Scientist: The target is a TIGR02265 family protein from Myxococcota, possibly just one domain of it.

Target sequence: MTTMKFRPAMPEEVALPKRRELLAGDETLRGIVFQSVDRAIEKVLGPDAMAAAKEAAGIGDQKHDAMSKYPMADFLRYEEEAARLMATAAGGFDEAVHRIGASSVDTFFDSIAGKTMALLAGKDPTRLLGAAPNGYGLLASYGQRRFRQTSANTGVFDFTGEYLGPVHNLGTFDTALKLVHGADCTIDLDQKTPLDFSFKLTW

Starting minibinder: SDSVQAQFNKIFPLIPKVEIEIDKLKKEYREVAEKDDDGDDDDDNDPILKKLLKKIKKEKKKGDKLLEKLKKILEKEEQ

Computed backbone of the complex, before any changes:
């Protein structure tokens, strides 16, 4: 049981495939993000479920090298199939997507790039949030991310052209901020278009 | 502060080069191991595989040095 800080108006089971339909077709994501789906489904359901999700997604038994680029369409199909299988254990499809987003923190912070961001952040959420666009730019060929601090303990994080959507990113932000700050943070969603949204953050 | 961010911006672009090289070497290791297909038990003694493991360790050390450089910058800023 995990209580999400917000729920978008459209459930991810509907919204995720619709975002996939909006792809131009040349968007890429580095393999380390696929590995975060691997970790999430394997931890919850084991390797047979992981293999089933990959087969249903049409990627077979492909091994994803962490820093190689792969089609974003493949990632979204894999995440959708993994979330579908994980849904009962997670408490719903949205909760499964959230858990996959959370898994990306552990996976990325095992990398040298993630360790660098963790060192920069220390216990300071502002440093983490300021560096996060660099992390996204390393991993994704698409979209823009920007952080603007609005007070000593508030800020706005903008996503433009973000195919992962708000629930995956909520899982990532909640987990990363908890590790860095240690105290509860407030995260509110401002959804503008299917691909454009902001997190209003208080820490 | 501004100095920490400037140094981060200098260090961070170097990191993908290290990680890409590690992934390339791991892929080479996997390909050599599969071509041998003699049996998994003898791969530990293959001189090509041993050389690739040494190269991987060397690249990981380069990454560690970059992390240590940032760590020293952050320690200086906190003083």
């Amino acid at each position: 049981m995990t209580t999400m800080k917000f729920r978008p108006a459209m459930p991810e089971e509907v919204a995720l495939p619709k975002r996939r339909e909006l792809l131009a077709g040349d968007e890429t994501l580095r393999g380390i993000v696929f590995q975060s789906v691997d970790r999430a489904i394997e931890k919850v359901l084991g390797p047979d479920a992981m293999a089933a999700a990959k087969e249903a997604a049409g990627i077979g038994d492909q091994k994803h090298d962490a820093m190689s680029k792969y089609p974003m369409a493949d990632f979204l199909r894999y995440e959708e199939e993994a979330a579908r299988l994980m849904a009962t254990a997670a408490g719903g499809f949205d909760e499964a997507v959230h858990r996959i987003g959370a898994s990306s923190v552990d996976t990325f912070f095992d990398s040298i790039a993630g360790k660098t961001m963790a060192l920069l952040a220390g216990k300071d959420p502002t440093r983490l949030l300021g560096a996060a666009p660099n992390g996204y730019g390393l991993l994704a060929s698409y979209g823009q991310r920007r952080f603007r601090q609005t007070s000593a303990n508030t800020g706005v994080f903008d996503f433009t052209g973000e195919y992962l959507g708000p629930v995956h990113n909520l899982g990532t932000f909640d987990t990363a901020l908890k590790l860095v700050h240690g105290a509860d943070c407030t995260i509110d969603l401002d959804q503008k278009t299917p691909l454009d949204f902001s997190f209003k953050l208080t820490w | 502060s501004d100095s920490v961010q400037a140094q981060f911006n200098k260090i961070f672009p170097l990191i993908p080069k290290v990680e890409i090289e590690i992934d390339k070497l791991k892929k080479e290791y996997r390909e050599v191991a599969e071509k041998d297909d003699d049996g998994d038990d003898d791969d530990d003694n293959d001189p090509i595989l041993k050389k690739l493991l040494k190269k991987i360790k060397k690249e990981k050390k380069k990454g560690d040095k970059l992390l240590e450089k940032l760590k020293k910058i952050l320690e200086k800023e906190e003083q």

What is the site like?

Colleague: It is mostly helical, with hydrophobic side chains such as the target's Ile112, Met117, Leu119 and Leu120, beside a loop carrying its Asp65, Ala66 and Met67. The complexes are all models, so every binding outcome is a prediction, not a measurement.

Scientist: The first step puts tyrosine in place of both the binder's Phe12 and Asp23. Phe12 rests on target Ala113, Thr116, Met117 and Asn134, while Asp23 hydrogen-bonds to the target loop's backbone. Can I order this without worrying about losing binding?

Colleague: No, predicted binding drops sharply, and no reliable pose emerges. A hydroxyl may not fit at 12, or a ring may crowd the loop at 23.

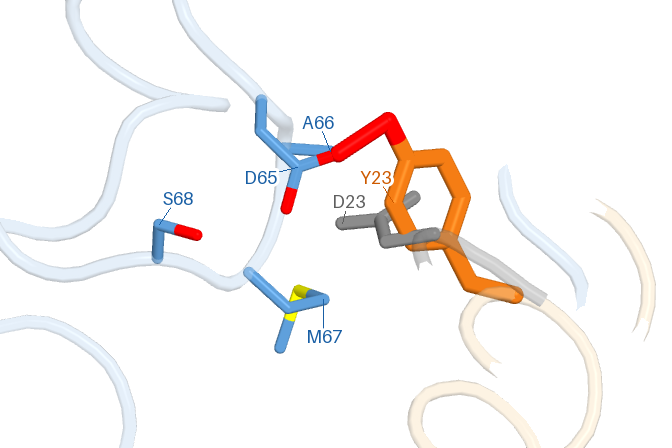
Tyrosine in place of Asp23 near target Ala66 and Met67, with the old side chain gray, the new orange and target residues blue. Throughout, dashed lines are the polar contacts of just the one model drawn; the text goes by what most predictions agree on, which may be fewer bonds.

Scientist: Tighter or looser with tyrosine in place of Phe12 and leucine in place of Phe8, whose ring touches target Thr116, Met117, Leu120, Ala131 and Asn134?

Colleague: Much looser, the prediction says, with no dependable placement. Tyr12 is shared with the previous step, making it a suspect, but leucine may also underfill the space at 8.

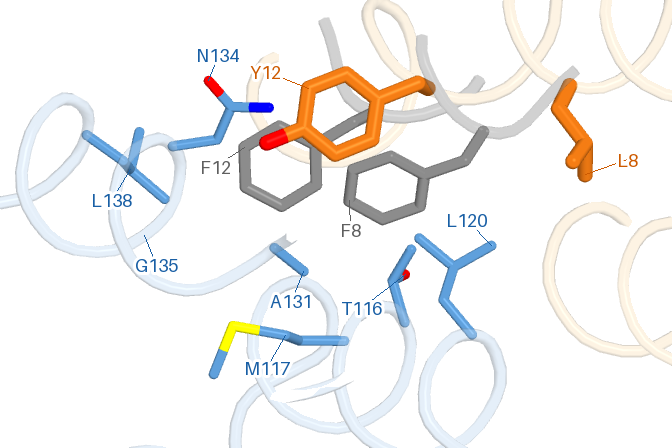
Leucine and tyrosine in place of Phe8 and Phe12, near target Met117 and Asn134.

Scientist: Take tryptophan in place of Val18, which grazes target Ile112, and valine in place of Leu74, which meets target Leu119. The effect?

Colleague: Negative, strongly so in the prediction. The pose is uncertain, so I can only suggest that tryptophan is too bulky there.

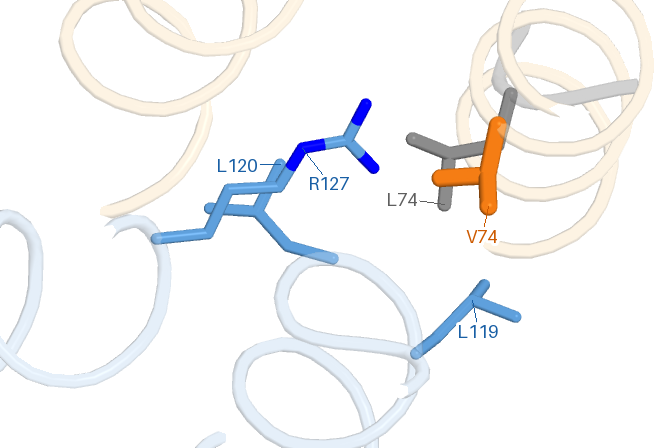
Valine in place of Leu74, near target Leu119 and Leu120.

Scientist: Is it safe to order methionine in place of Gln5 and aspartate in place of Glu19? Gln5 has no steady contact, while Glu19 hydrogen-bonds to the backbone of target Ile112 and Ala113.

Colleague: Yes, binding should improve, and this becomes the running best. Met5 reaches target Leu120 and Asp19 keeps those bonds, though binder Leu70 leaves target Thr116. Added hydrophobic contact or a shorter, less mobile acid could explain the gain.

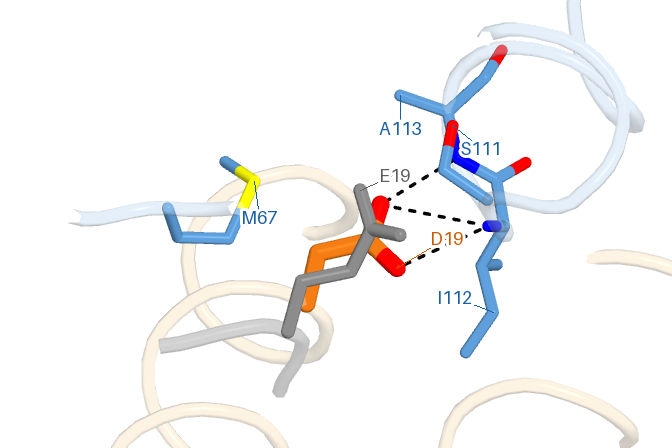
Aspartate in place of Glu19, near target Ile112 and Ala113.

Scientist: Tighter or looser with serine in place of Ile15 and alanine in place of Gly63? Ile15 lies against target Ile112, Ala113 and Thr116, and Gly63 just brushes that Ile112.

Colleague: Far looser, computationally, with no trustworthy pose. Serine plausibly strips away central hydrophobic packing, though the mutations aren't separated.

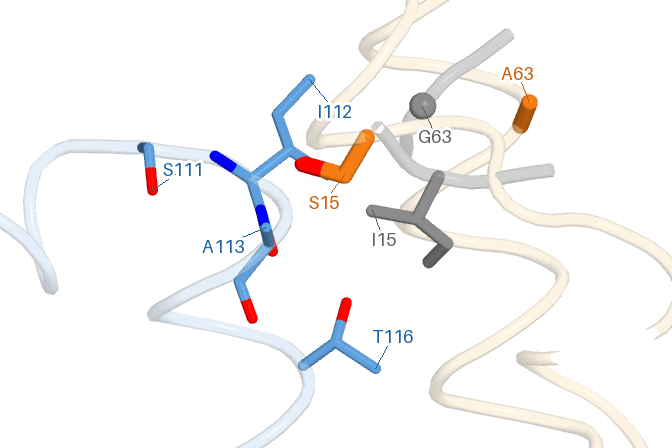
Serine and alanine in place of Ile15 and Gly63, overlaid on the earlier pose near target Ile112 and Thr116.

Scientist: What's the effect of serine in place of Pro16, which touches target Leu138, with isoleucine in place of Leu74, now against target Leu119 and Leu120?

Colleague: Positive, by a large predicted margin, so both join the running best. Ser16 keeps its contact and Ile74 keeps only Leu119. Binder Phe12 gains target Leu138, and binder Ile20 gains target Arg30. Removing proline restores a backbone hydrogen-bond donor, which may let the first helix settle better.

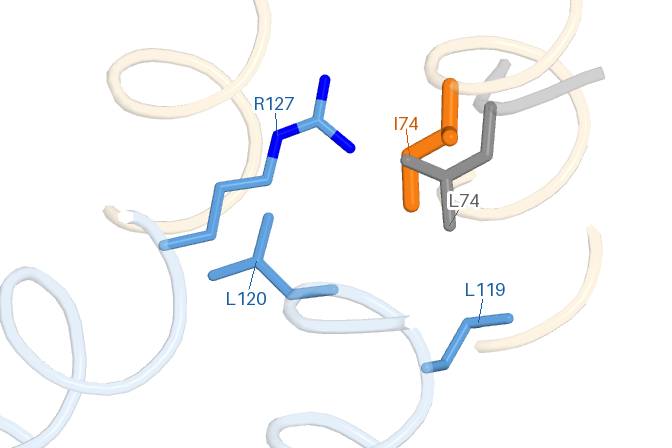
Isoleucine in place of Leu74, near target Leu119 and Leu120.

Scientist: Can I order lysine in place of Leu67, which covers target Ile112 and Thr116, plus alanine in place of Ile74, on target Leu119?

Colleague: Yes, binding should hold steady, leaving the running best unchanged. Lys67 lies along target Lys115, Thr116 and Leu119, while Ala74 hardly reaches Leu119. Neither large hydrophobic side chain seems essential.

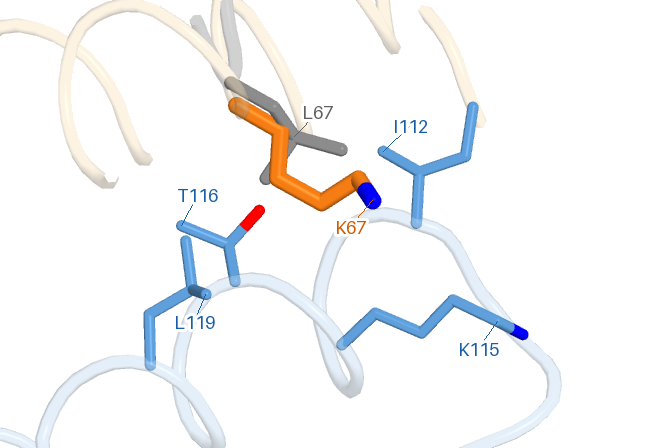
Lysine in place of Leu67, near target Lys115, Thr116 and Leu119.

Scientist: Now glutamate in place of that Leu67, and asparagine in place of the loop-binding Asp23. Tighter or looser?

Colleague: Neither, really, in the models. Asn23 keeps the backbone bonds and adds one to target Ser68, and Glu67 bonds to target Thr116. Lost packing, including binder Ile20 on target Met67, may offset this. Position 23 apparently needs no charge.

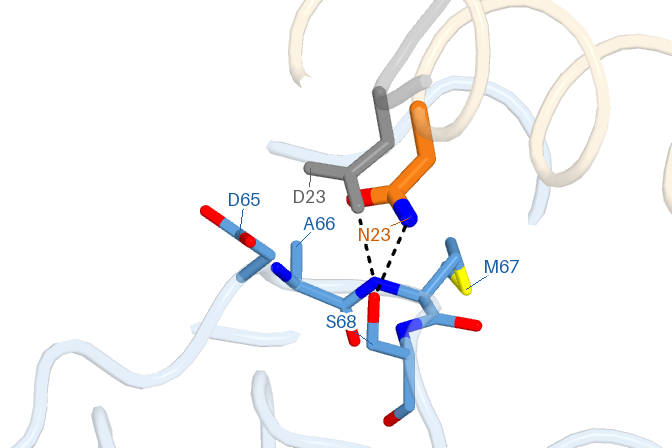
Asparagine in place of Asp23, near target Ala66, Met67 and Ser68.

Scientist: What about glutamine in place of Phe12 and isoleucine in place of Ser16? Both old residues touch target Leu138, and the ring also meets target Ala113, Met117, Asn134 and Gly135.

Colleague: The predicted effect is strongly negative. Ile16 still touches Leu138, but Gln12 only skims Met117 and Asn134, and binder Phe8 loses Asn134. Vacating the ring's space is the likelier cause.

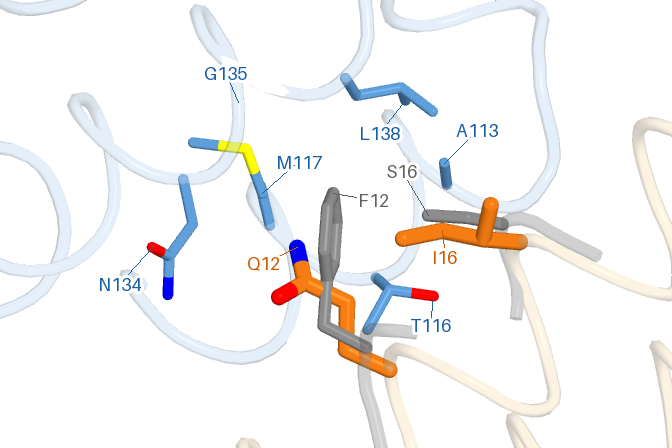
Glutamine and isoleucine in place of Phe12 and Ser16, near target Met117, Asn134 and Leu138.

Scientist: Could I safely order leucine in place of Ile15, on target Ile112, Ala113 and Thr116, with tryptophan in place of Gly63, which has no steady contact?

Colleague: No, binding likely falls a long way, and the models find no convincing pose. Tryptophan may crowd the interface, or position 15 may need isoleucine's particular branching.

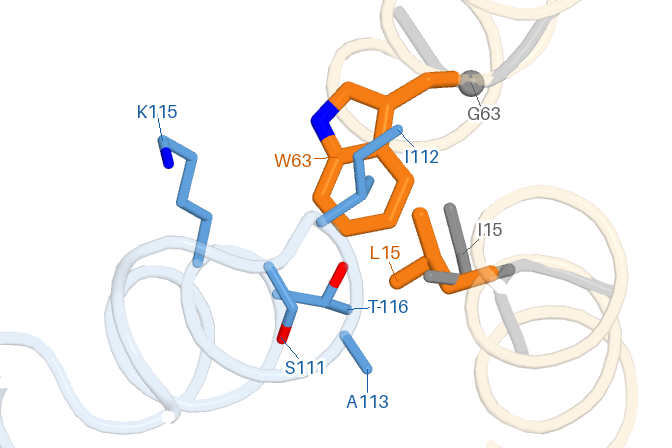
Leucine and tryptophan in place of Ile15 and Gly63, overlaid on the earlier pose near target Ile112 and Thr116.

Scientist: Tighter or looser with threonine in place of Phe12, removing that ring from target Met117 and Leu138, and aspartate in place of binder Arg30, which pairs with target Asp65?

Colleague: Much looser, as predicted, with the placement unresolved. Threonine probably leaves a cavity, and Asp30 could repel the target's aspartate.

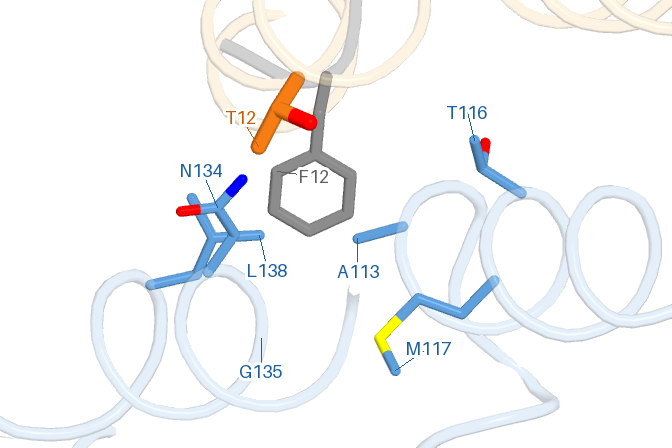
Threonine in place of Phe12, near target Met117, Asn134 and Leu138.

Scientist: Glutamate in place of Leu67, on target Ile112 and Thr116, with methionine in place of Leu70, on target Leu119?

Colleague: Neutral is the prediction. Glu67 makes only glancing contacts, while Met70 meets Thr116, perhaps compensating. This part of the second helix looks forgiving.

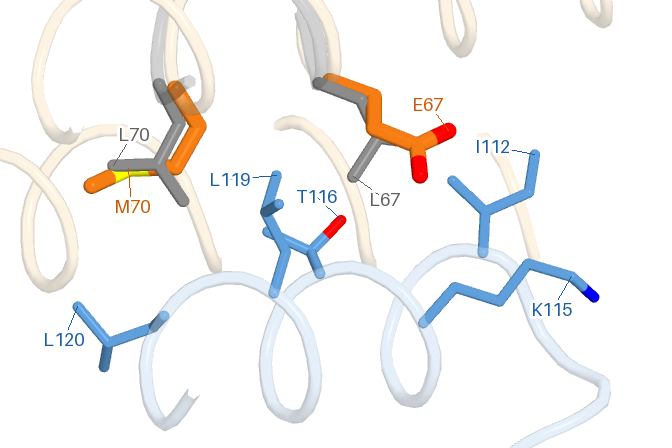
Glutamate and methionine in place of Leu67 and Leu70, near target Thr116 and Leu119.

Scientist: Can I order alanine in place of Val4, which grazes target Leu120 and Arg127, and tyrosine in place of Phe8, nestled among target Met117, Leu120 and Ala131?

Colleague: Yes, binding is expected to stay level. Ala4 remains peripheral, and Tyr8 keeps the ring's contacts while hydrogen-bonding to the backbone of Ala131. That partner may make the hydroxyl tolerable, but the running best stands.

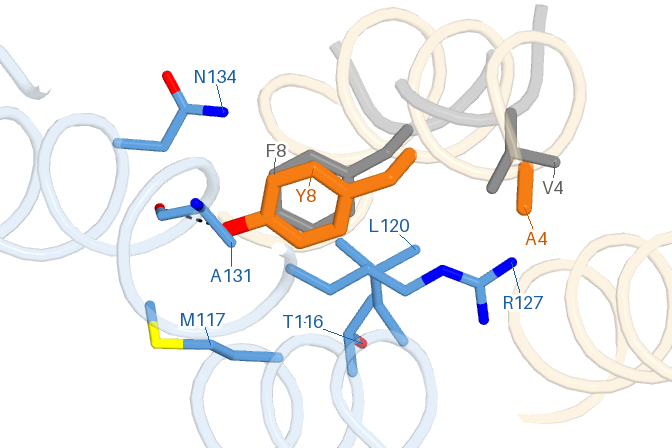
Tyrosine and alanine in place of Phe8 and Val4, near target Leu120, Arg127 and Ala131.

Scientist: And isoleucine in place of that Phe8, with glutamine in place of Ile74, on target Leu119? Tighter or looser?

Colleague: Predicted to be far looser. Ile8 retains only target Leu120, and Gln74 bonds to the backbone of Leu119. Since 74 tolerated alanine, the missing ring is my main suspect.

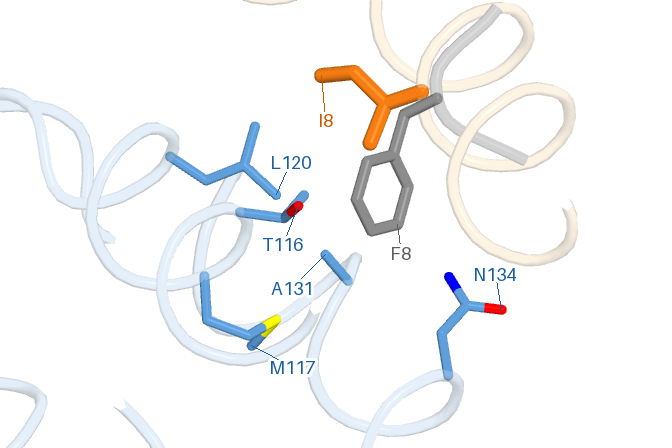
Isoleucine in place of Phe8, near target Met117, Leu120 and Ala131.

Scientist: What's the effect of histidine in place of binder Arg30, salt-bridged to target Asp65, with leucine back in place of Ile74, beside target Leu119?

Colleague: Neutral, by prediction. His30 makes no lasting contact, and Leu74 still meets Leu119. The salt bridge seems dispensable, and leucine doing as well suggests that Ser16 drove the earlier large gain.

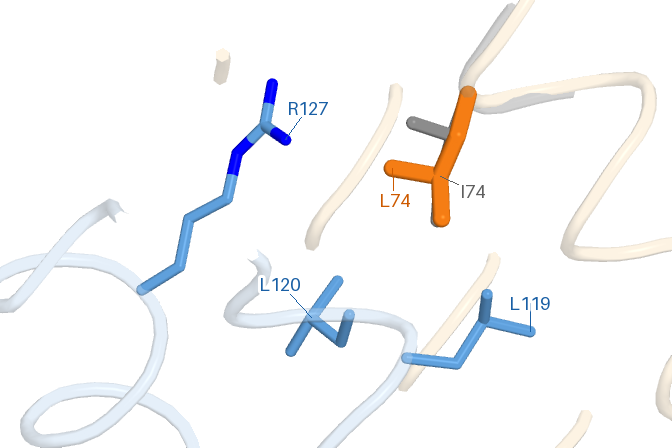
Leucine in place of Ile74, near target Leu119 and Leu120.

Scientist: Can I order serine in place of Asp23, bonded to the backbone of target Ala66 and Met67, with glutamine in place of Leu67, on target Ile112 and Thr116?

Colleague: Yes, predicted binding improves, giving a new running best. Ser23 keeps the loop bonds, and Gln67 hydrogen-bonds to Thr116 and the backbone of Ile112. Unlike glutamate, its amide can donate to a backbone carbonyl, while serine removes a charge near target Asp65. Either could help.

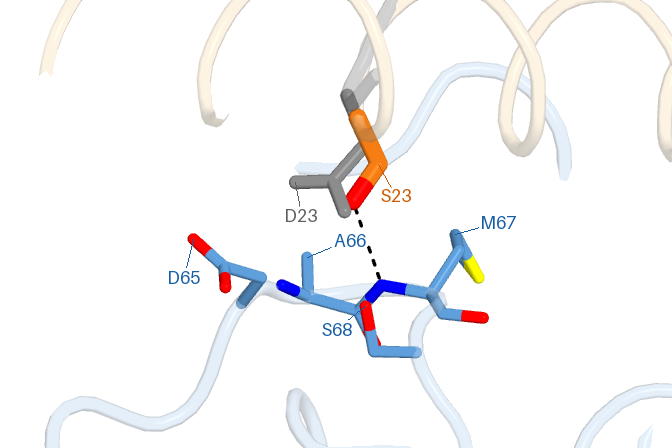
Serine in place of Asp23, near target Asp65, Ala66 and Met67.

Scientist: Tighter or looser with alanine in place of both Pro47, which has no steady contact, and Gly63, which skims target Ile112?

Colleague: Neither, in the models, so these aren't kept. Ala47 stays uninvolved, and Ala63 packs against Ile112 while binder Gln67 loses that packing, perhaps an even trade. This tolerance points to Ser15 as the trouble in the earlier pairing with Ala63.

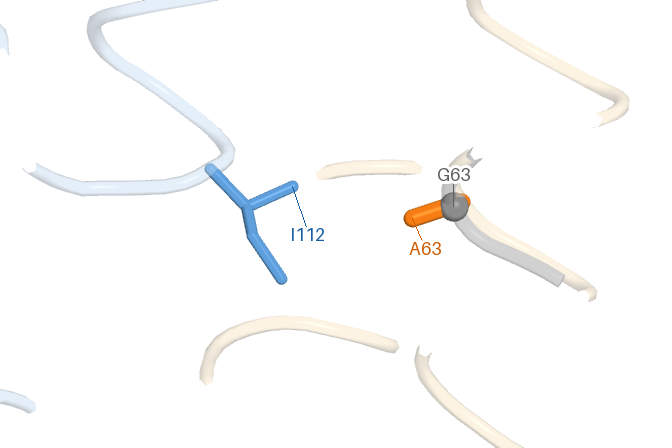
Alanine in place of Gly63, near target Ile112.

Scientist: Which design is best overall?

Colleague: The one carrying Met5, Ser16, Asp19, Ser23, Gln67 and Ile74. It is predicted to bind far better than the start, with a confidently modelled interface.

Final sequence: SDSVMAQFNKIFPLISKVDIEISKLKKEYREVAEKDDDGDDDDDNDPILKKLLKKIKKEKKKGDKLQEKLKKIIEKEEQ

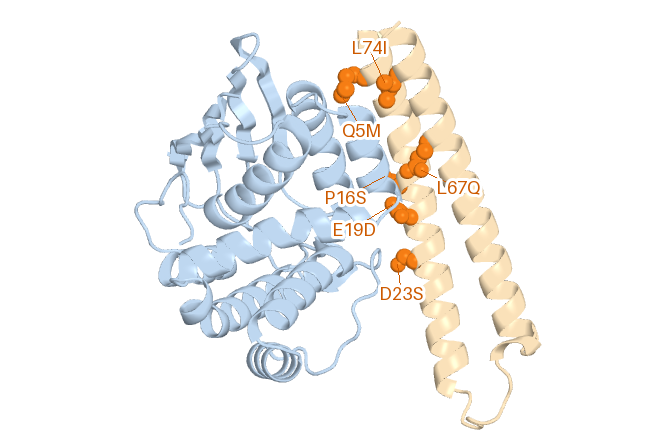
The final complex, with the target pale blue, the binder pale orange and side chains differing from the start as orange spheres.

Scientist: So what does this target want from a binder?

Colleague: The predictions favor a hydrophobic stripe on the binder's first helix, with phenylalanine or tyrosine at 8, phenylalanine at 12 and isoleucine at 15, covering the target's helices around Ile112, Met117 and Asn134. They also favor methionine at 5 and serine rather than proline at 16. Hydrogen bonds to the target's backbone complete the interface, from aspartate at 19, a small polar residue at 23 and glutamine at 67. Binder positions 30, 70 and 74 allow some variation.

They argue against losing the ring at 8, replacing Phe12 or Ile15, and putting bulky aromatics at 18, 23 or 63. All these mutations came in pairs, so each individual preference remains an inference.